# Mutating a minibinder against a folate-dependent Fe/S cluster protein

The surface covered by this binder is a patchwork of helices and loops, where charged and polar side chains lie beside exposed hydrophobic ones. It belongs to a folate-dependent protein for Fe/S cluster synthesis and repair in oxidative stress, from a hydrothermal vent metagenome. All structures and binding outcomes here are computed, not measured.

Target sequence: MKIRNPKLKVSGTDAQSFLQGQLSNDIVKIIEGKWQLNAYCQHQGRVIALIWVGKQDDDFLLDFAVDLYAVVKNRLTMFALNAEVVFDKIDEQAEFSEEAQVTLVTSEKFIPQDLNLDIDEVGVSFTKGCYPGQEVVARVHYLGKPKKRLYQLECDFEVSPLDKITLENDTKTVGTVLNQVKSCFFAVLKIAEKEQTLFINNQPIKLLELADFSDQNL

Starting binder, 91 residues: NKVLKKLKKIAKKVSKKKYKGKDLDFEYFIDEDDNGDKWAVVKVYLAETGQMIYESAAKLDGGIMYNSMYAPMARIDKDGNIIDFIYETKI

Predicted complex (target, then binder):
């Protein structure tokens, strides 16, 4: 099992049922000792945060970008109403992350399908009950097709979140950078354009592969 | 829009009751989801801290409403009237 750096502990007798109603995956199916990927969505199905959830006895540990702490904690608190839940901050040093991540600047920019969370239900359950944005996410799944996906790419220069990917000599945006990890980076890209020559700031970039969250050993 | 107007009224009533004596900032807008449906959105913040303390969102043509104070979801008609509360969404 990979060590993650959780930022928030959720405890109390209603912790499981509360998180089940807030997050995109099936919290009931979490296996202790493993991390489950979830999206925390706003009501139109856009991803506020990617949240990895671990279970420790009856407590839940939530790992997500540290700059989203206030956003995530405050929103969960707002929806907790009369639930028997307690939120405790975890002050741990962040380890270097080599994974795709949603941060404050990229929050609410993508739907779960843009981030590949529907593939093998790695981050979204289509058979659980309600959570915010579920109706929108489910309609894309059952009635539509993804038009964008998350890819791993590389280049020999620095990129920043929300940098625009274009075709050669074109100002039309075909993709958006999510985050960089060393010489690789992650971006949401129109599927129809994945075989084209791609650029950021007139410099060529190379598409490597579809991003894969199925490796829980990050 | 009738749905947005109804959401505003509910947000003011509920927020004023729960946060009596506090200064509140209200934000209202129309948003579009990735399926092309338009949503009325209402957010309420504590003016002192900027913390969001209430949110609701509803489709302009009716159907689905999210509200932080009632239940995660409710069904609404085209005028924004609540028909039923939903704790489980069927596909």
């Amino acid at each position: 099992m990979k060590i993650r750096n959780p930022k928030l502990k959720v405890s109390g007798t209603d912790a499981q049922s509360f998180l089940q109603g807030q997050l995109s995956n099936d919290i009931v199916k979490i296996i202790e000792g493993k991390w489950q990927l979830n999206a925390y969505c706003q009501h139109q199905g856009r991803v506020i945060a990617l949240i990895w959830v671990g279970k420790q006895d009856d407590d839940f540990l939530l790992d997500f970008a540290v700059d989203l702490y206030a956003v995530v904690k405050n929103r969960l608190t707002m929806f907790a109403l009369n639930a028997e839940v307690v939120f405790d901050k975890i002050d741990e040093q962040a380890e270097f992350s080599e994974e795709a991540q949603v941060t404050l600047v990229t929050s609410e920019k993508f739907i779960p399908q843009d981030l590949n969370l529907d593939i093998d239900e790695v981050g979204v359950s289509f058979t659980k009950g309600c959570y915010p944005g579920q109706e929108v996410v489910a309609r894309v799944h059952y009635l539509g097709k993804p038009k964008k996906r998350l890819y791993q790419l590389e280049c020999d220069f620095e990129v920043s979140p929300l940098d625009k990917i274009t075709l050669e000599n074109d100002t039309k945006t075909v993709g958006t950078v999510l985050n960089q990890v060393k010489s690789c980076f992650f971006a949401v890209l129109k599927i129809a354009e994945k075989e084209q020559t791609l650029f950021i700031n007139n410099q060529p970039i190379k598409l490597l592969e579809l991003a894969d969250f199925s490796d829980q050993n990050l | 829009n009738k749905v947005l107007k109804k959401l505003k009224k509910i947000a003011k009533k509920v927020s004023k009751k729960k946060y009596k004596g506090k200064d509140l900032d209200f934000e209202y807008f129309i948003d579009e989801d990735d399926n092309g449906d338009k949503w009325a959105v209402v957010k309420v913040y504590l003016a002192e801290t900027g913390q969001m303390i209430y949110e609701s969102a509803a489709k302009l043509d009716g159907g689905i409403m999210y509200n932080s104070m009632y239940a995660p979801m409710a069904r609404i008609d085209k005028d924004g009237n609540i028909i039923d509360f939903i704790y489980e969404t069927k596909i």

Each variant is made from the best design so far and compared with it. Mutated positions always belong to the binder.

## D31->Q and I53->F

With D31->Q and I53->F, the variant comes out behind in the prediction. D31, on the first strand, forms a salt bridge with target R46, whereas neutral glutamine simply rests against target Q44. Position 53, on the third strand, only grazes target M78 with either side chain. The lost charge pair is a plausible cause, though it is not tested alone. The starting design stays.

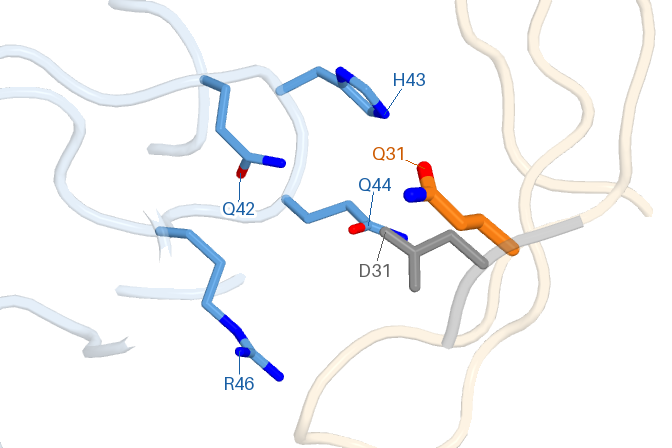
D31->Q beside target Q44 and R46, with the old side chain gray, the new one orange and the target's residues blue. The close-ups each come from a single predicted structure, whose polar contacts are dashed; the description keeps to bonds found in a majority of the models.

## D33->Y, M52->Q and Y66->M

Predicted affinity decreases sharply with D33->Y, M52->Q and Y66->M, and none is kept. Y66, on the fourth strand, lies against target H43 and P132 and hydrogen-bonds to the backbone of G133. Methionine keeps the packing and adds target F79, but has no hydroxyl for that bond. Y33 gains a hydrogen bond to the target's Q44 backbone but leaves V136, while Q52 still meets target M78. The binder also shifts, and its E32 and D34 lose hold of target R46, so the damage may be spread widely.

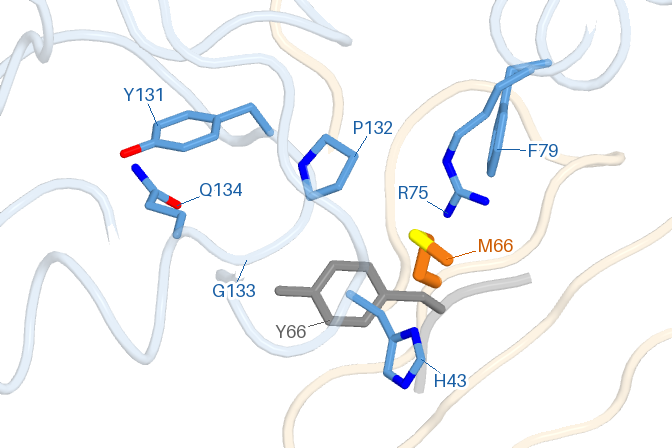
Y66->M among target H43, F79, P132 and G133.

## E32->F, N35->F and Y54->L

Together, E32->F, N35->F and Y54->L are predicted to be tolerated. In the loop after the first strand, N35 hydrogen-bonds to the backbone of target V136; phenylalanine instead lies across V136, R139 and V140. The backbone hydrogen bond from position 32 moves from target R46 to Q44, and position 54 stays marginal. Binder D31 exchanges its salt bridge for a hydrogen bond to target Q44, and binder Q51 picks up target N74. Gains and losses appear to cancel, and the starting design remains.

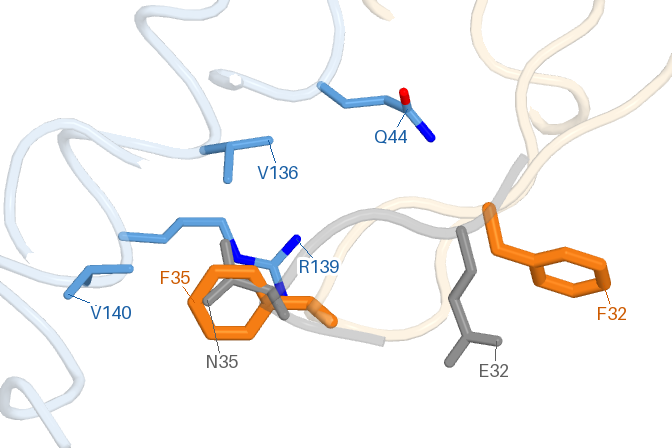
N35->F and E32->F with target Q44, V136, R139 and V140.

## E32->Y, D34->W and S68->L

The variant carrying E32->Y, D34->W and S68->L scores below the starting design and is set aside. Y32 retains the backbone bond to target R46. Tryptophan at loop position 34 gives up a salt bridge with R46 and covers target I111 and V140. In another loop, S68 fits against target M78 and F79, but leucine finds no lasting contact. A larger hydrophobic side chain does not necessarily pack better.

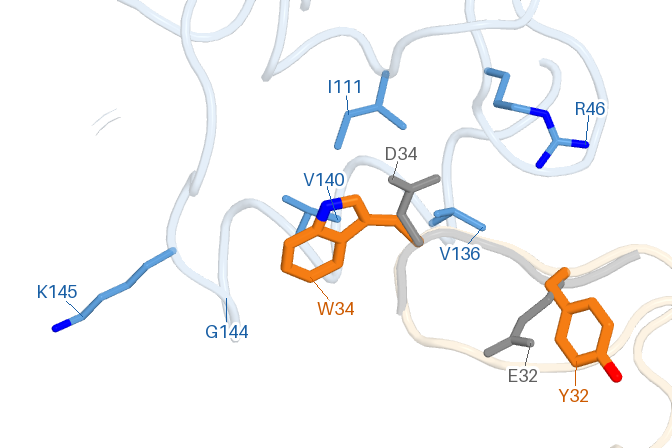
D34->W and E32->Y near target R46, I111 and V140.

## N35->D, W39->F and Y66->K

N35->D, W39->F and Y66->K are predicted to be severely damaging and are discarded. The variant cannot be placed reliably on the target, so its contacts are unknown. The original residues bond to the target backbone at V136 and G133 and, in the case of W39, rest against target Q44. Introducing charges at the backbone-binding positions while shrinking the ring at 39 may disturb too much at once.

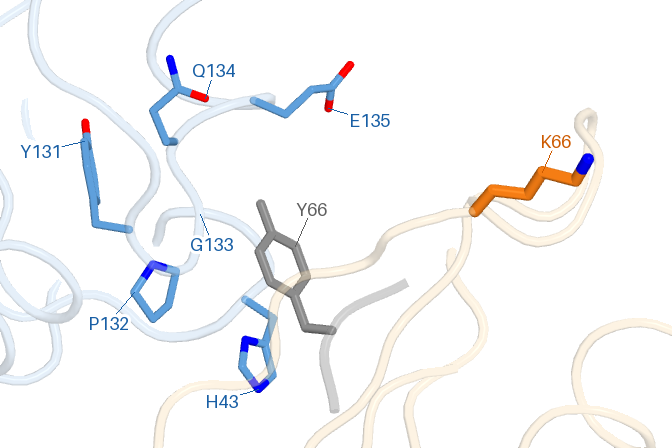
Y66->K near target H43, P132 and G133, with the variant superimposed on the earlier design's pose.

## A57->S and E88->M

Predicted affinity increases with A57->S and E88->M. On the third strand, A57 merely touches target H43. Serine keeps that contact and adds hydrogen bonds to H43 and Q44, supplying a polar group with little extra bulk. In the terminal loop, E88 hardly reaches target C130, whereas methionine settles against target G21. Binder W39 and Y66 also gain contacts, at target V136 and G133–Q134 respectively. Either mutation could contribute, and both enter the best design so far.

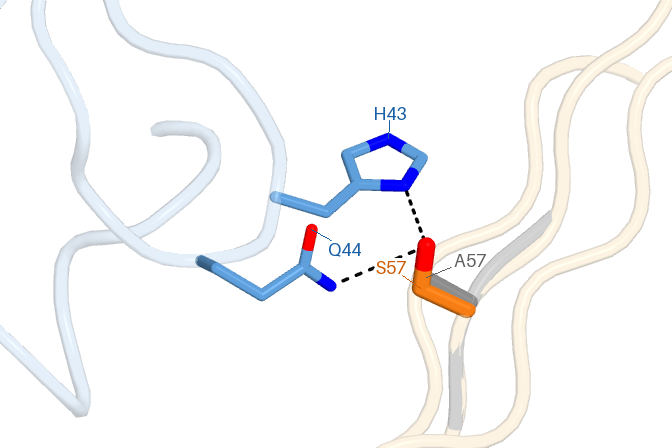
A57->S next to target H43 and Q44.

## K18->Y, D34->Y and N35->L

Adding K18->Y, D34->Y and N35->L brings the design out ahead in the prediction. Y34 surrenders the salt bridge with target R46, but removes a negative charge near target D114 and covers I111 and V140. L35 trades a backbone hydrogen bond for packing against target V140, while keeping R139. The loop thus seems better matched to this hydrophobic patch. In the helix, Y18 meets target L81 as lysine did. Elsewhere, binder D33 gains a salt bridge with target R139, and binder M88 reaches target Y131 and P132. All three mutations are carried forward.

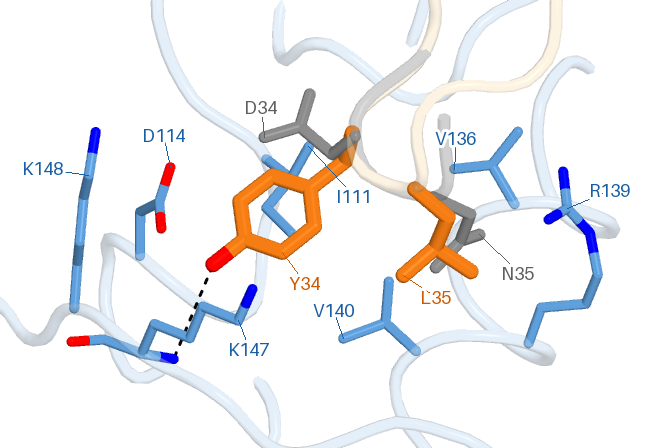
D34->Y and N35->L by target I111, D114, R139 and V140.

## Y66->S and S68->L

Y66->S with S68->L scores below the best design so far. By now, Y66 lies against target H43, P132 and G133 and hydrogen-bonds to the backbone of Q134 and E135. Serine also has a hydroxyl, but is apparently too short, and only brushes E135. L68 again loses target M78 and F79. The binder shifts, breaking the salt bridge between its D33 and target R139. Neither mutation is kept.

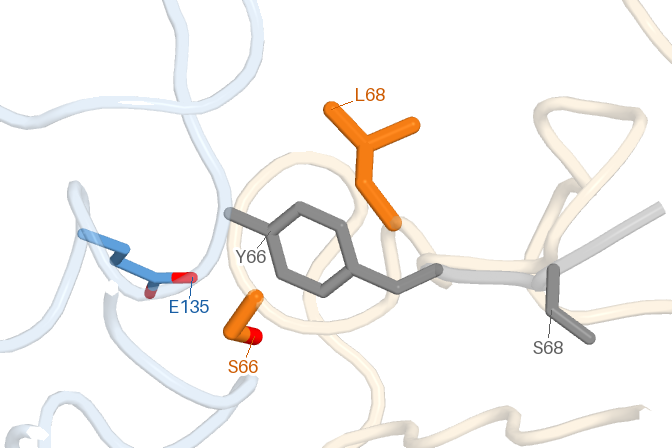
Y66->S and S68->L, with target E135 drawn and the old binder superimposed on the new pose.

## I53->V and K59->L

Predicted affinity is essentially unchanged by I53->V and K59->L, so the design stays as it is. Position 53 remains at the fringe of target M78. K59, on the third strand, pairs with target E135 but also sits near the positive R139. Leucine removes both attraction and repulsion, which may explain the even result.

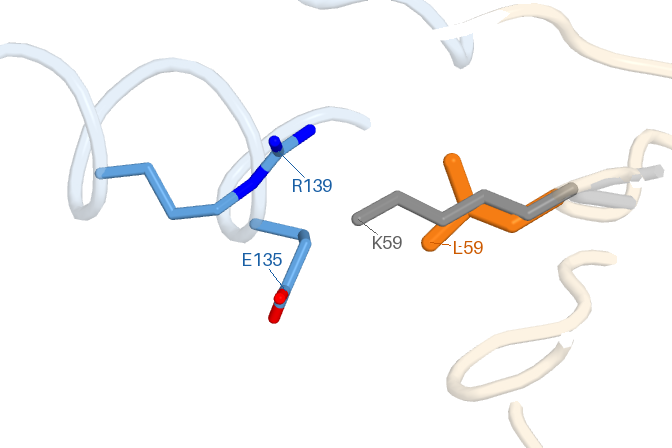
K59->L near target E135 and R139.

## S57->A and K90->I

The combination of S57->A and K90->I falls far behind in the prediction and is dropped. Alanine still touches target H43 but cannot make serine's hydrogen bonds to H43 and Q44. Near the binder's end, K90 bonds to the target's T127 backbone and runs along K128 and G129; isoleucine moves over to Q134 and E135. Binder M88 also loses target Y131 and P132. Either site could account for the drop.

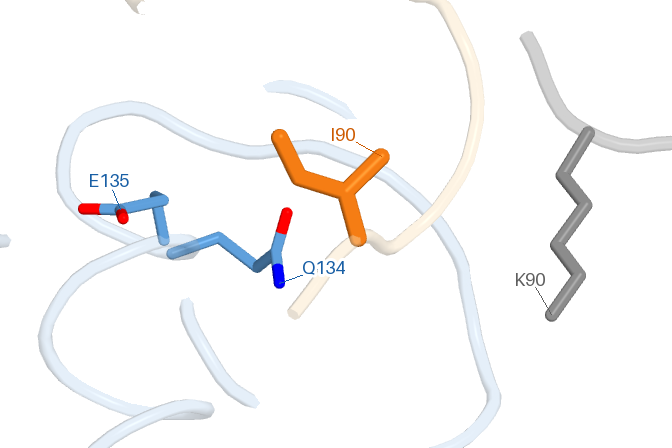
K90->I by target Q134 and E135, with the old binder superimposed on the new pose.

## Q51->E, L60->T and A74->L

Q51->E, L60->T and A74->L leave the design about level in the prediction and are not adopted. Loop residue 51 touches target N74 whether neutral or charged, and binder positions 60 and 74 have no persistent target contact before or after. Binder Y66 loses packing with target P132 and G133 but gains a hydrogen bond to E135, perhaps in compensation.

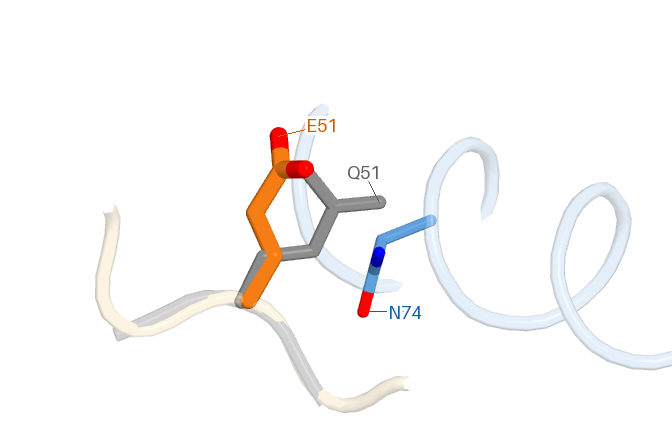
Q51->E beside target N74.

## Y34->E and K90->I

Y34->E paired with K90->I is predicted to be tolerated, without displacing the best design so far. Glutamate still reaches target I111 and V140, despite bringing a negative charge near D114, so an aromatic ring seems unnecessary here. I90 leaves target T127–G129, this time for S17 and Q20. This tolerance points to the loss of S57 as the likelier cause of the drop with S57->A and K90->I, although I90 sits differently in the two models.

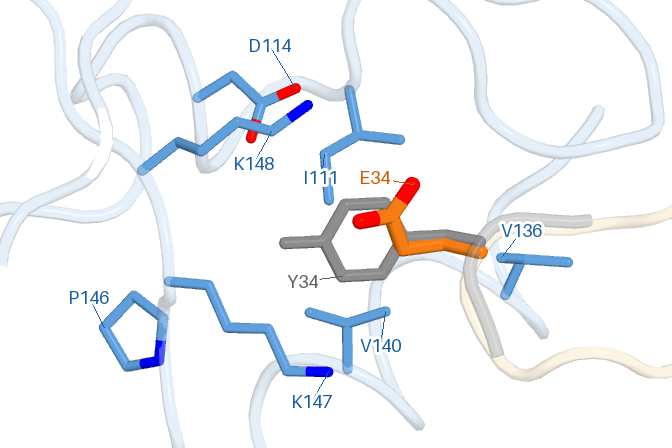
Y34->E among target I111, D114 and V140.

## Y34->N, I53->L and Y66->F

With Y34->N, I53->L and Y66->F, predicted affinity decreases, and the variant is set aside. F66 preserves the ring's contacts with target H43, P132 and G133, but without the hydroxyl the bonds to the Q134 and E135 backbone disappear. The shorter N34 retains target I111 but loses V140, and L53 remains peripheral. Both the missing hydroxyl and the reduced reach may matter.

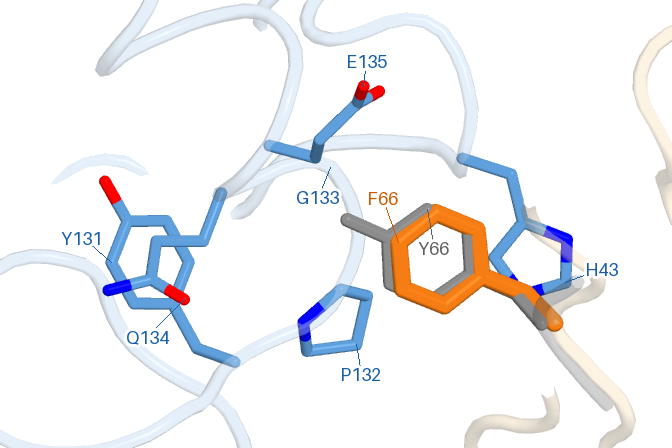
Y66->F with target H43, P132, G133, Q134 and E135.

## D33->E, Y34->H and L35->Y

Mutating the neighbours D33->E, Y34->H and L35->Y is predicted to be highly damaging. E33 preserves aspartate's contacts, including the salt bridge with target R139. However, H34 loses target V140 and Y35 loses R139. The binder shifts, and its Y66 slips off target P132 and G133, suggesting that the fit of this loop affects other parts of the interface. The mutations are discarded.

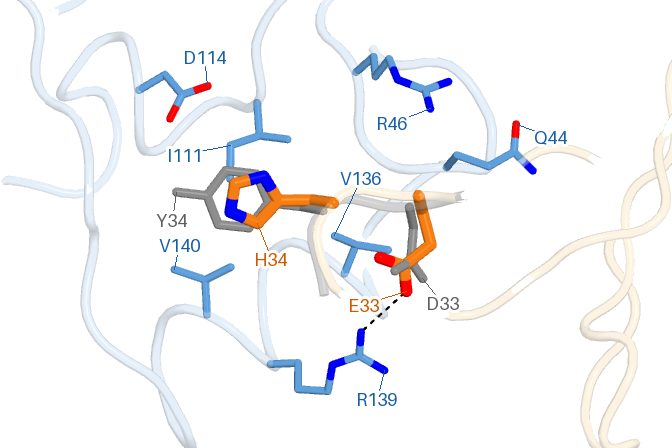
Y34->H and D33->E near target Q44, I111, R139 and V140.

## L35->A and S57->Y

The variant with L35->A and S57->Y scores far below the best design so far and is not kept. Alanine loses target V140 and scarcely reaches R139. Y57 presses against target H43 and Q44 without serine's hydrogen bonds. Binder Y66 also loses its bonds to the target backbone, possibly because the bulky newcomer alters how the sheet sits.

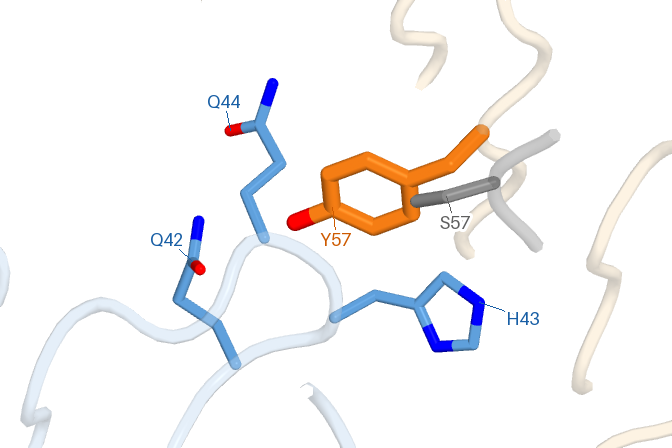
S57->Y against target Q42, H43 and Q44.

## The resulting design

The best design overall combines K18->Y, D34->Y, N35->L, A57->S and E88->M. It comes out far ahead of the start in the prediction, with a confidently modelled interface.

Final sequence: NKVLKKLKKIAKKVSKKYYKGKDLDFEYFIDEDYLGDKWAVVKVYLAETGQMIYESSAKLDGGIMYNSMYAPMARIDKDGNIIDFIYMTKI

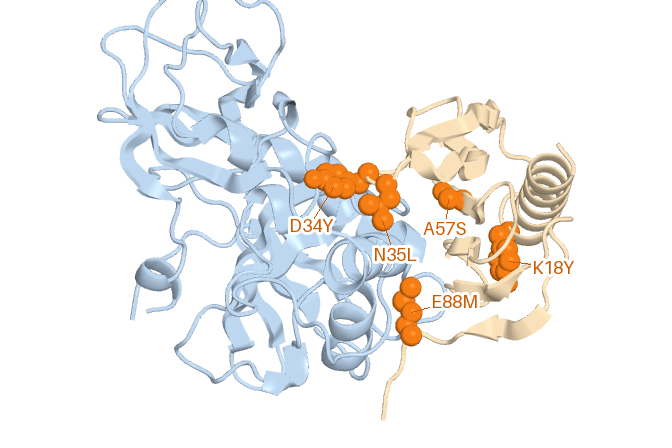
The final complex, with the target pale blue, the binder pale orange and side chains that differ from the start as orange spheres.

## What this target wants from a binder

Since mutations were tested in groups, preferences at single positions are inferences. At the centre, the predictions favor a small hydrogen-bonding serine at binder position 57, facing target H43 and Q44, and a tyrosine at 66, whose ring packs while its hydroxyl reaches the target backbone. Every variant that replaces either residue falls behind.

At the target's I111 and V140 patch, they favor a residue at 34 that reaches both side chains, and a hydrophobic residue such as leucine at 35, spanning R139 and V140. Methionine at 88 suits target G21, Y131 and P132. Around these, the favored design keeps acidic binder residues opposite target arginines: D31 with R46, D33 and D37 with R139, and E55 with R75.

Binder positions 51, 59, 60 and 74 appear more forgiving. The predictions argue against removing or enlarging S57, losing the ring or hydroxyl of Y66, shortening the reach of the 34–35 loop, and putting leucine at 68, where serine fits against target M78 and F79.